# Nanobody substitutions against ribonuclease P protein

The starting design is a 118-residue nanobody modelled against the ribonuclease P protein component of Candidatus Levybacteria bacterium RBG_16_35_6. It sits with CDR2 against the end of a target helix and the neighbouring strands. All structures and binding outcomes here are computer predictions, not measurements.

Target sequence: MLAKKNRLPAKASTRHFLIKIDASFFILKVGENKEKESRFSFVVSKNLDKRATARNRIKRQFRRFIEENCYRIRPGFDFLFKVKNQAIGKKTQEIHKQLENVLKKEGLINEKNSS

Starting design: QVQLVESGGGLVQPGGSLRLSCAASGFTFGDYWMNWYRQVPGQGLEWVTSILLAGSAFYADSVKGRFTVSRDNPKSTVSLQMNSLKPEDTGVYYCMADNVYYEDIKHWGQGTQVTVSS

The predicted pose of the binder on its target:
């Protein structure tokens, strides 16, 4: 379960997104926040997939990546992930690899054991 | 050894345009977020824009829609296109490199003067 300090409230999620990154499994919006911690939200449209269990599973796959890697993600940002259809049915490893690569490209996540 | 050298400043009339450039050397450019700050007369140092490793950018509210930052990683340069300039944009513009792995490693340029006046 993602810690409360790292959850992006729905009403806060729309004000200051300055960056939009369009990846194959998701669209990522990033904005600065005034908090100490980075905050994360995951959106799966009801119209994206007719299988409710698939939508819930994919949201959990995304959330797990953040739970495991939050310690090395840059603090002070809000992250909104909008899941794309191409992520549905994918294995966790495929989703996590794209998440890491996208964040790494911009310098939003540090390498493991990097210092 | 480490250098950031700004250029492209000058005197321009309100509504005009300038393009600033910052040439980097002595460090691995691709490991740094690049930033523009300005020192406005009578005010402190003001953040203007940041550009991340792959080109995603943030802007201060006061410059959104008028300024565009870009980077050329192979040439180790960052540029700031400034359009629709106003007198309140007058100041010394500094390029700053911010290491993505070691947050306490920052490099600053010497600055370039931008003056917007009739």
């Amino acid at each position: 379960m993602l810690a409360k300090k790292n959850r992006l409230p729905a009403k806060a999620s729309t004000r200051h997104f300055l960056i939009k990154i369009d990846a194959s499994f998701f669209i990522l919006k990033v904005g600065e926040n005034k908090e100490k911690e980075s905050r994360f939200s995951f959106v799966v449209s009801k119209n994206l997939d007719k299988r409710a269990t698939a939508r819930n599973r994919i949201k959990r796959q995304f959330r797990r990546f953040i739970e495991e890697n939050c310690y090395r993600i840059r603090p002070g940002f809000d992250f909104l992930f909008k899941v794309k259809n191409q992520a549905i049915g994918k294995k966790t490893q495929e989703i996590h690899k794209q998440l890491e690569n996208v964040l790494k490209k911009e310098g939003l996540i540090n390498e493991k054991n990097s210092s | 050894q480490v250098q950031l050298v700004e250029s492209g400043g000058g005197l321009v009339q309100p509504g005009g345009s300038l393009r600033l450039s910052c040439a980097a050397s002595g460090f691995t450019f691709g490991d740094y977020w690049m930033n523009w700050y300005r020192q406005v007369p009578g005010q402190g140092l003001e953040w203007v824009t940041s550009i991340l490793l792959a080109g995603s950018a943030f802007y201060a509210d006061s410059v959104k829609g008028r300024f565009t930052v870009s980077r050329d990683n192979p040439k180790s340069t960052v540029s700031l296109q400034m359009n629709s300039l106003k007198p309140e944009d007058t100041g010394v513009y500094y390029c700053m490199a911010d290491n993505v792995y070691y947050e306490d490693i920052k490099h600053w340029g010497q600055g370039t003067q931008v003056t917007v006046s009739s």

Numbering is sequential along each chain, not by an antibody scheme. The binder's Leu52, Leu53, Ala54 and Ser56 surround target Glu106. Trp33 in CDR1 lies against target Arg74, Phe77, Gly107 and Leu108, and Phe58 in CDR2 covers the strands. In CDR3, Glu103 forms a salt bridge with target Arg74.

Substitutions are always in the binder. Each variant is built on and compared with the incumbent, the best design so far.

1. The predicted binding call for asparagine in place of Ala54 is a loss. This CDR2 alanine rests against target Lys105 and Glu106, hydrogen-bonding to the latter through its backbone. The variant cannot be placed reliably, perhaps because a larger, polar side chain disturbs that close fit.

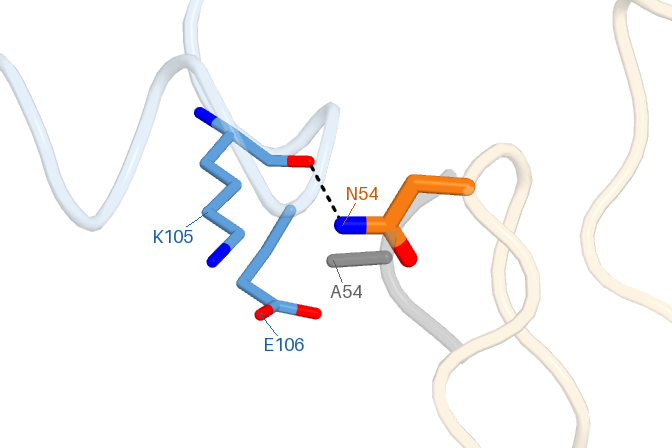
Asparagine in place of Ala54 beside target Lys105 and Glu106, with the old side chain gray, the new one orange and target residues blue. Each close-up shows one of several predicted models, with close polar atoms joined by dashes; the text goes by what most predictions agree on, which may be fewer bonds.

2. According to the prediction, glutamate in place of Leu52, threonine in place of Leu53 and tyrosine in place of Ser56 make the binder worse at holding the target. All three original residues contact target Glu106, and no dependable binding arrangement emerges without them. Charge repulsion from Glu52 is plausible, but the substitutions cannot be judged separately.

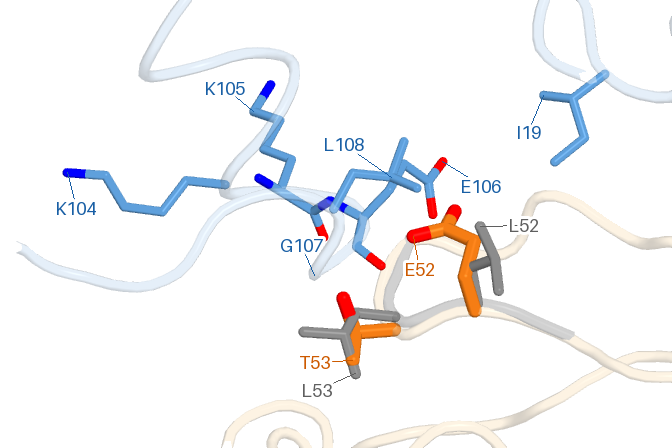
Glutamate in place of Leu52 and threonine in place of Leu53, overlaid on the incumbent's pose near target Ile19, Glu106 and Leu108.

3. Predicted summary for isoleucine in place of Leu52: a setback. The leucine nestles against target Ile19, Glu106 and Leu108, whereas the variant's placement is uncertain. Isoleucine is similarly hydrophobic but branches nearer the backbone, suggesting that shape matters here.

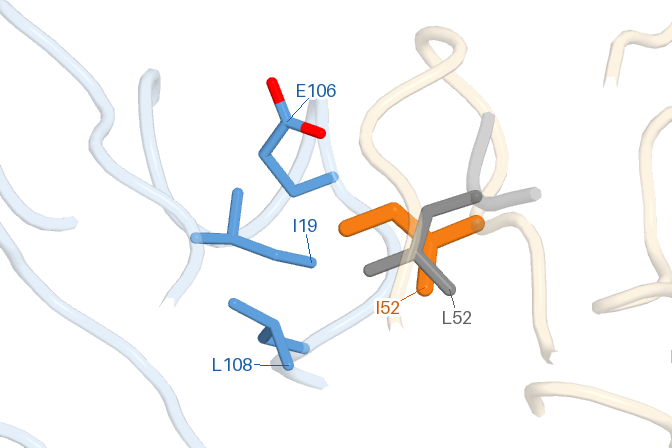
Isoleucine in place of Leu52, with target Ile19, Glu106 and Leu108.

4. Aspartate in place of Ser56 likely gives a poorer binder than the incumbent. The serine touches target Ile19 and hydrogen-bonds to Glu106. Aspartate would swap a hydrogen-bond donor for a negative charge beside that glutamate, which may explain why no convincing complex results.

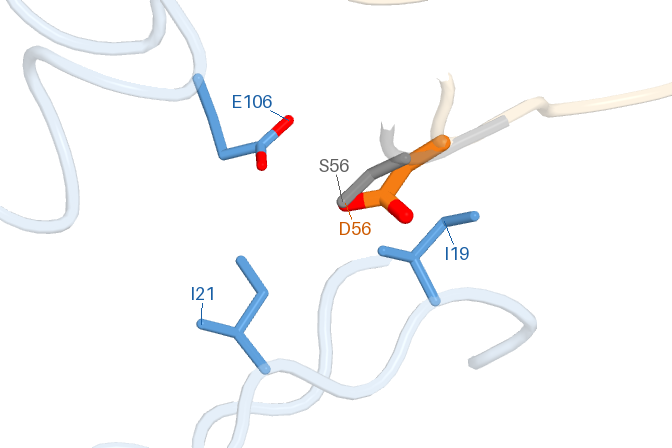
Aspartate in place of Ser56, with target Ile19, Ile21 and Glu106.

5. The computed call for valine in place of Leu53, glutamate in place of Ser56 and tryptophan in place of Tyr102 is a loss. Leu53 and Ser56 both hydrogen-bond to target Glu106, while Tyr102 in CDR3 only grazes target Ser115. The variant has no reliable placement. An acid at 56 is again suspect, though not isolated here.

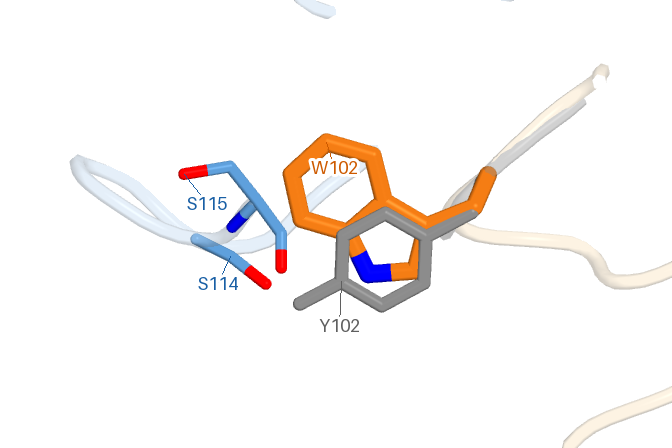
Tryptophan in place of Tyr102, overlaid on the incumbent's pose near target Ser114 and Ser115.

6. Valine in place of Asn99 is predicted to make the binder worse at holding the target. This CDR3 asparagine only brushes target Arg74, yet the variant's position becomes uncertain. The contacts do not explain the result.

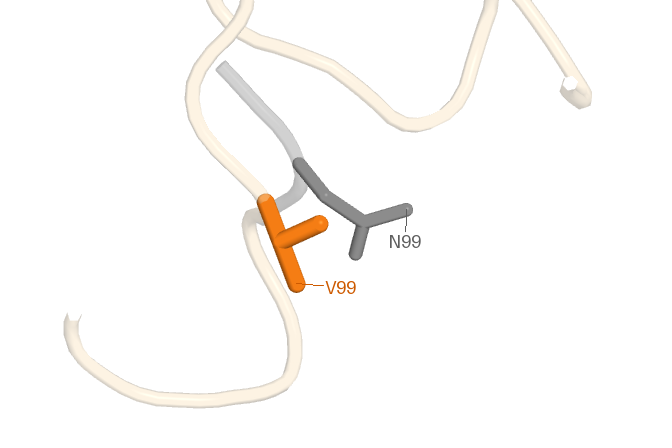
Valine in place of Asn99, with no target residue near enough to draw.

7. Modelled summary for glutamine in place of Leu52: a setback. The leucine's packing gives way to an unresolved complex. A polar amide is probably a poor partner for target Ile19 and Leu108.

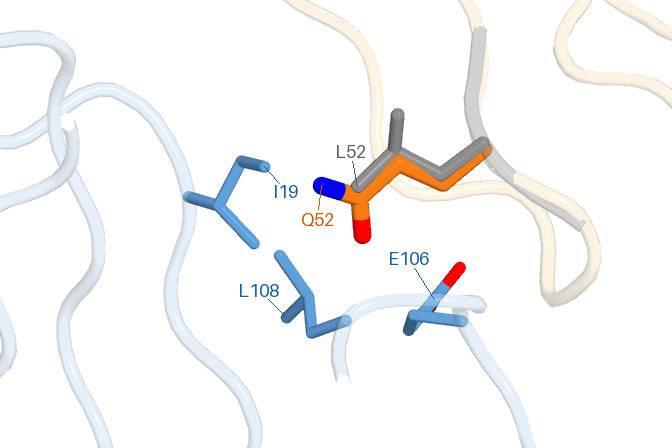
Glutamine in place of Leu52, overlaid on the incumbent's pose near target Ile19, Glu106 and Leu108.

8. Serine in place of Ala54 is expected to bind less well than the incumbent. It adds only a hydroxyl beside target Lys105 and Glu106, but the model cannot settle on a placement. Together with the asparagine result, this suggests a preference for a small, nonpolar side chain.

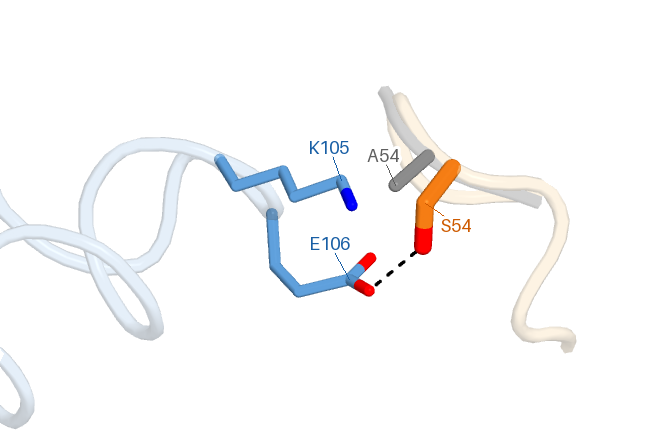
Serine in place of Ala54, with target Lys105 and Glu106.

9. The predicted binding call for glutamine in place of Tyr101 is a gain. This CDR3 tyrosine only skims target Asn110, Glu111 and Ser114. Glutamine settles against Asn110 and Glu111 and hydrogen-bonds to the Glu111 backbone, so a flexible amide appears to suit this polar loop. The variant becomes the incumbent.

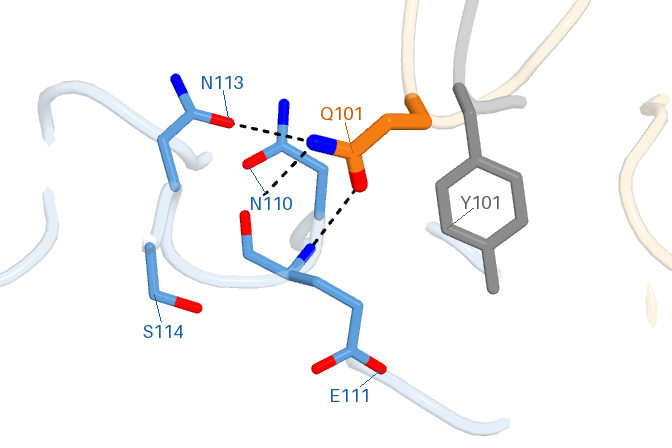
Glutamine in place of Tyr101, with target Asn110, Glu111, Asn113 and Ser114.

10. According to the prediction, isoleucine in place of Leu52, now alongside Gln101, makes the binder much worse at holding the target. Leucine's fit against target Ile19, Glu106 and Leu108 again gives way to an uncertain placement. The improved CDR3 does not appear to compensate.

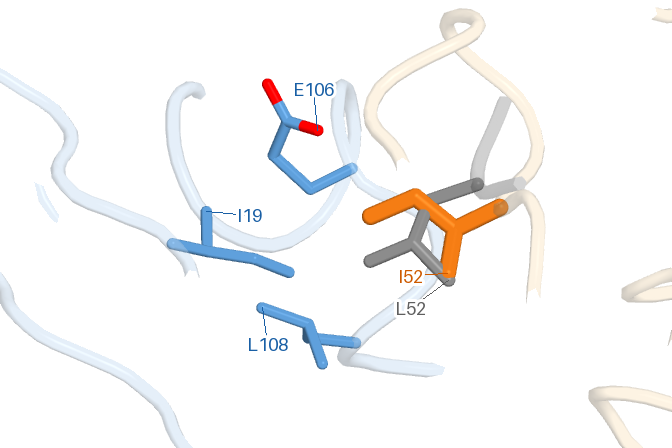
Isoleucine in place of Leu52, with target Ile19, Glu106 and Leu108.

11. Computed summary for lysine in place of Leu52: a large setback. Lysine could in principle pair with target Glu106, but no trustworthy complex appears. The leucine's hydrophobic fit against target Ile19 and Leu108 probably matters more.

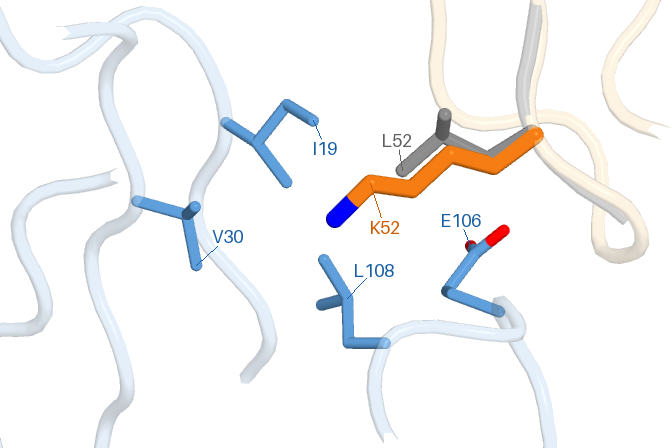
Lysine in place of Leu52, overlaid on the incumbent's pose near target Ile19, Val30, Glu106 and Leu108.

12. Serine in place of Glu103 is predicted to bind on par with the incumbent. By now the glutamate rests on target Pro75, without its original salt bridge, and serine makes no lasting contact. That packing seems to contribute little. Glu103 stays.

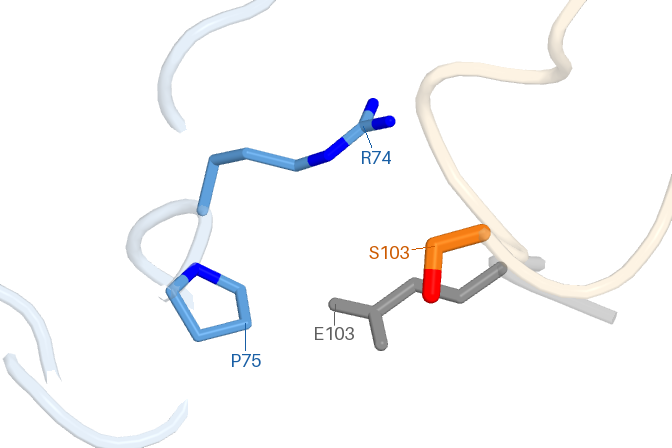
Serine in place of Glu103, with target Arg74 and Pro75.

13. The modelled binding call for leucine in place of Phe58 is no change. Leucine gives up target Glu32 but still covers Leu18, Ile19 and Phe77, so this hydrophobic patch apparently needs no aromatic ring. The incumbent stands.

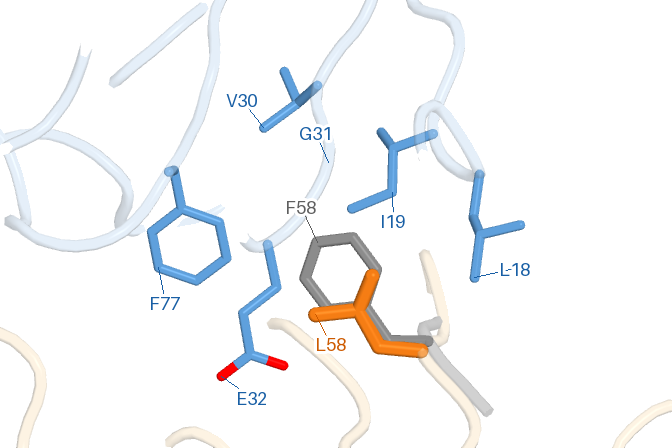
Leucine in place of Phe58, with target Leu18, Ile19, Glu32 and Phe77.

14. According to the prediction, leucine in place of Phe58, tyrosine in place of Val100 and arginine in place of Glu103 make the binder better at holding the target. Val100 touches only target Gly107, whereas tyrosine spreads across Ile73, Arg74, Pro75 and Asn110, with a backbone hydrogen bond to Asn110. Arg103 leaves target Pro75 and just grazes Asn110. Leu58 retains target Ile19 and Phe77, while framework Lys64 picks up target Leu18. Since Leu58 alone is neutral, the CDR3 pair probably contributes, but neither member is isolated. All three are carried forward.

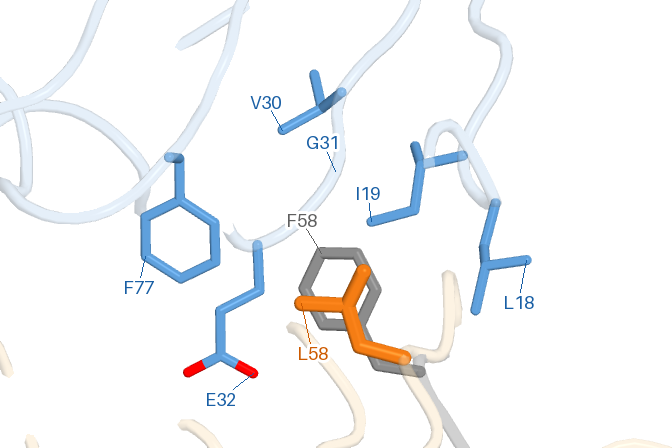
Leucine in place of Phe58, with target Leu18, Ile19, Glu32 and Phe77.

15. Predicted summary for alanine in place of Leu52: a large setback. Alanine touches target Glu106 but cannot reach Ile19 or Leu108. The binder's Trp33 also loses target Gly107, and Leu53 loses its backbone-to-backbone hydrogen bond with Glu106. Leucine thus seems to hold its neighbours in position too.

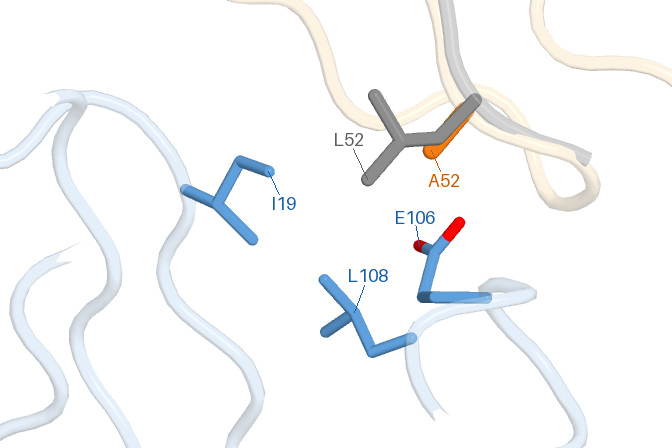
Alanine in place of Leu52, with target Ile19, Glu106 and Leu108.

16. Valine in place of Leu52, leucine in place of Ser56 and aspartate in place of Tyr100 likely give a far poorer binder than the incumbent. Together they shorten a hydrophobic contact, remove a hydroxyl bonded to target Glu106 and take the ring off the target's Arg74 loop. No reliable placement remains, and any of them could be responsible.

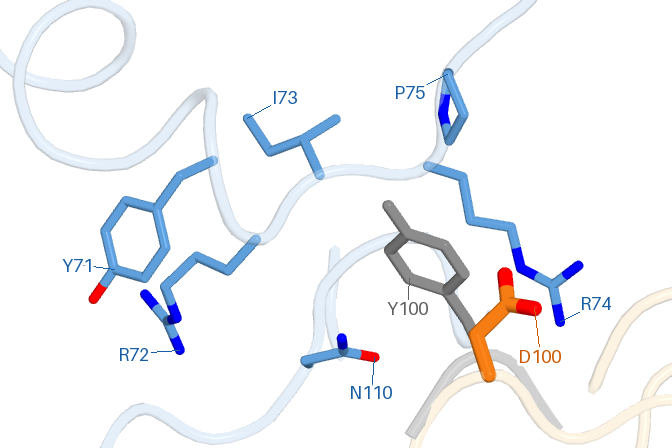
Aspartate in place of Tyr100, overlaid on the incumbent's pose near target Ile73, Arg74, Pro75 and Asn110.

17. The computed binding call for phenylalanine in place of Leu52, asparagine in place of Ser56 and glycine in place of Leu58 is a loss. Phe52 keeps leucine's partners, and Asn56 still hydrogen-bonds to target Glu106 while trading Ile19 for Ile21. Gly58 gives up target Ile19 and Phe77 for a backbone hydrogen bond with Leu18. The binder shifts, gaining contacts through Trp47, Asn99 and Tyr100 but losing others, including Leu53's backbone pairing with target Glu106. The new contacts apparently do not offset the lost ones.

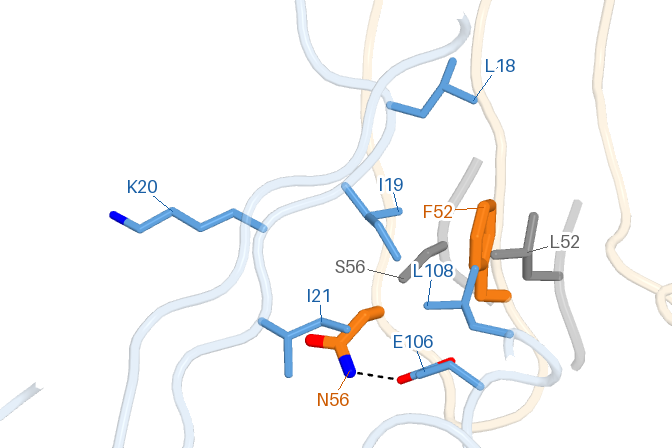
Phenylalanine in place of Leu52 and asparagine in place of Ser56, with target Ile19, Ile21, Glu106 and Leu108.

18. Glutamate in place of Asp98 is predicted to make the binder better at holding the target. Both acids form a salt bridge from CDR3 to target Arg74. Tyr100 moves from target Ile73 and Arg74 onto Gly107, Arg103 lies against Arg74 despite their like charges, and Leu52 loses target Ile19. The longer acid may allow better bridge geometry, though these mixed changes give no clear explanation. The variant becomes the incumbent.

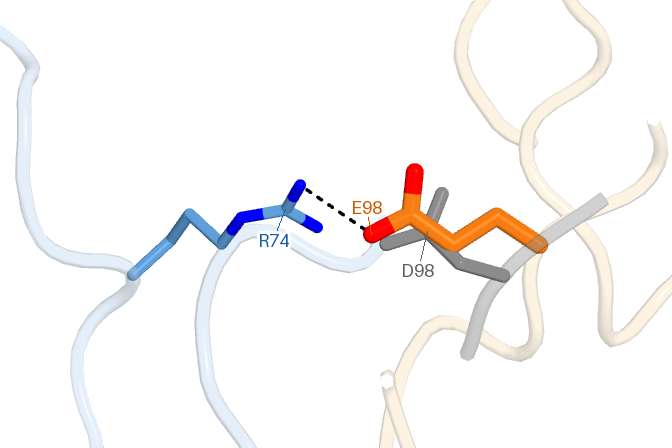
Glutamate in place of Asp98, with target Arg74.

19. Modelled summary for aspartate in place of Ser56: a large setback. The serine touches target Ile19 and now hydrogen-bonds to Glu106 through both backbone and side chain. Aspartate again leaves the placement uncertain, consistent with repulsion between the acids.

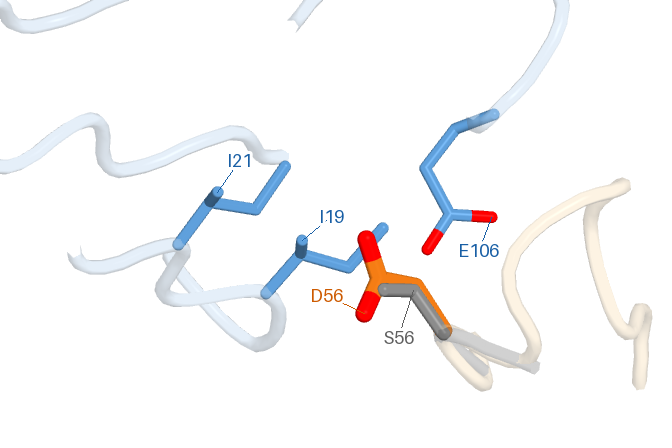
Aspartate in place of Ser56, overlaid on the incumbent's pose near target Ile19, Ile21 and Glu106.

The best design overall is variant 18, carrying Leu58, Glu98, Tyr100, Gln101 and Arg103. It is predicted to bind far better than the starting design, with a confidently modelled interface.

Final design: QVQLVESGGGLVQPGGSLRLSCAASGFTFGDYWMNWYRQVPGQGLEWVTSILLAGSALYADSVKGRFTVSRDNPKSTVSLQMNSLKPEDTGVYYCMAENYQYRDIKHWGQGTQVTVSS

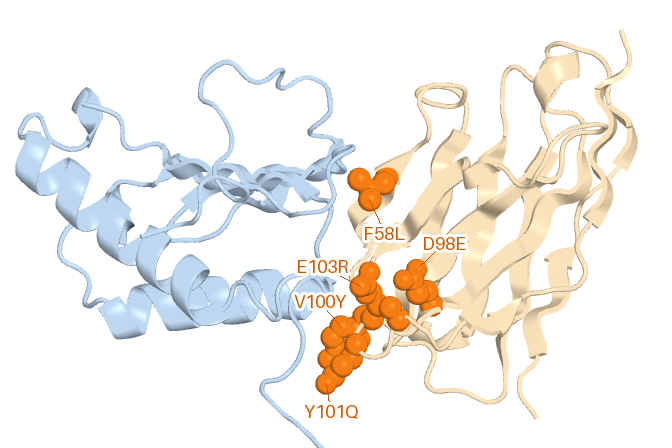
The final complex, with the target pale blue, the binder pale orange and side chains that differ from the start as orange spheres.

Against this target, the predictions favor an intact CDR2 wrapped around target Glu106. That means leucine at 52, a small nonpolar alanine at 54 and a hydrogen-bonding serine at 56, with the backbone from 53 to 56 also bonding to the glutamate. Trp33, never varied, packs alongside. Position 58 accepts leucine or phenylalanine over target Leu18, Ile19 and Phe77.

The predicted gains all involve CDR3: glutamate at 98 to pair with target Arg74, and glutamine at 101 against target Asn110 and Glu111. Tyr100 and Arg103 are supported only as part of a combination. The predictions argue against smaller, polar, charged or beta-branched replacements at 52, larger polar residues at 54, an acid at 56 and valine at 99.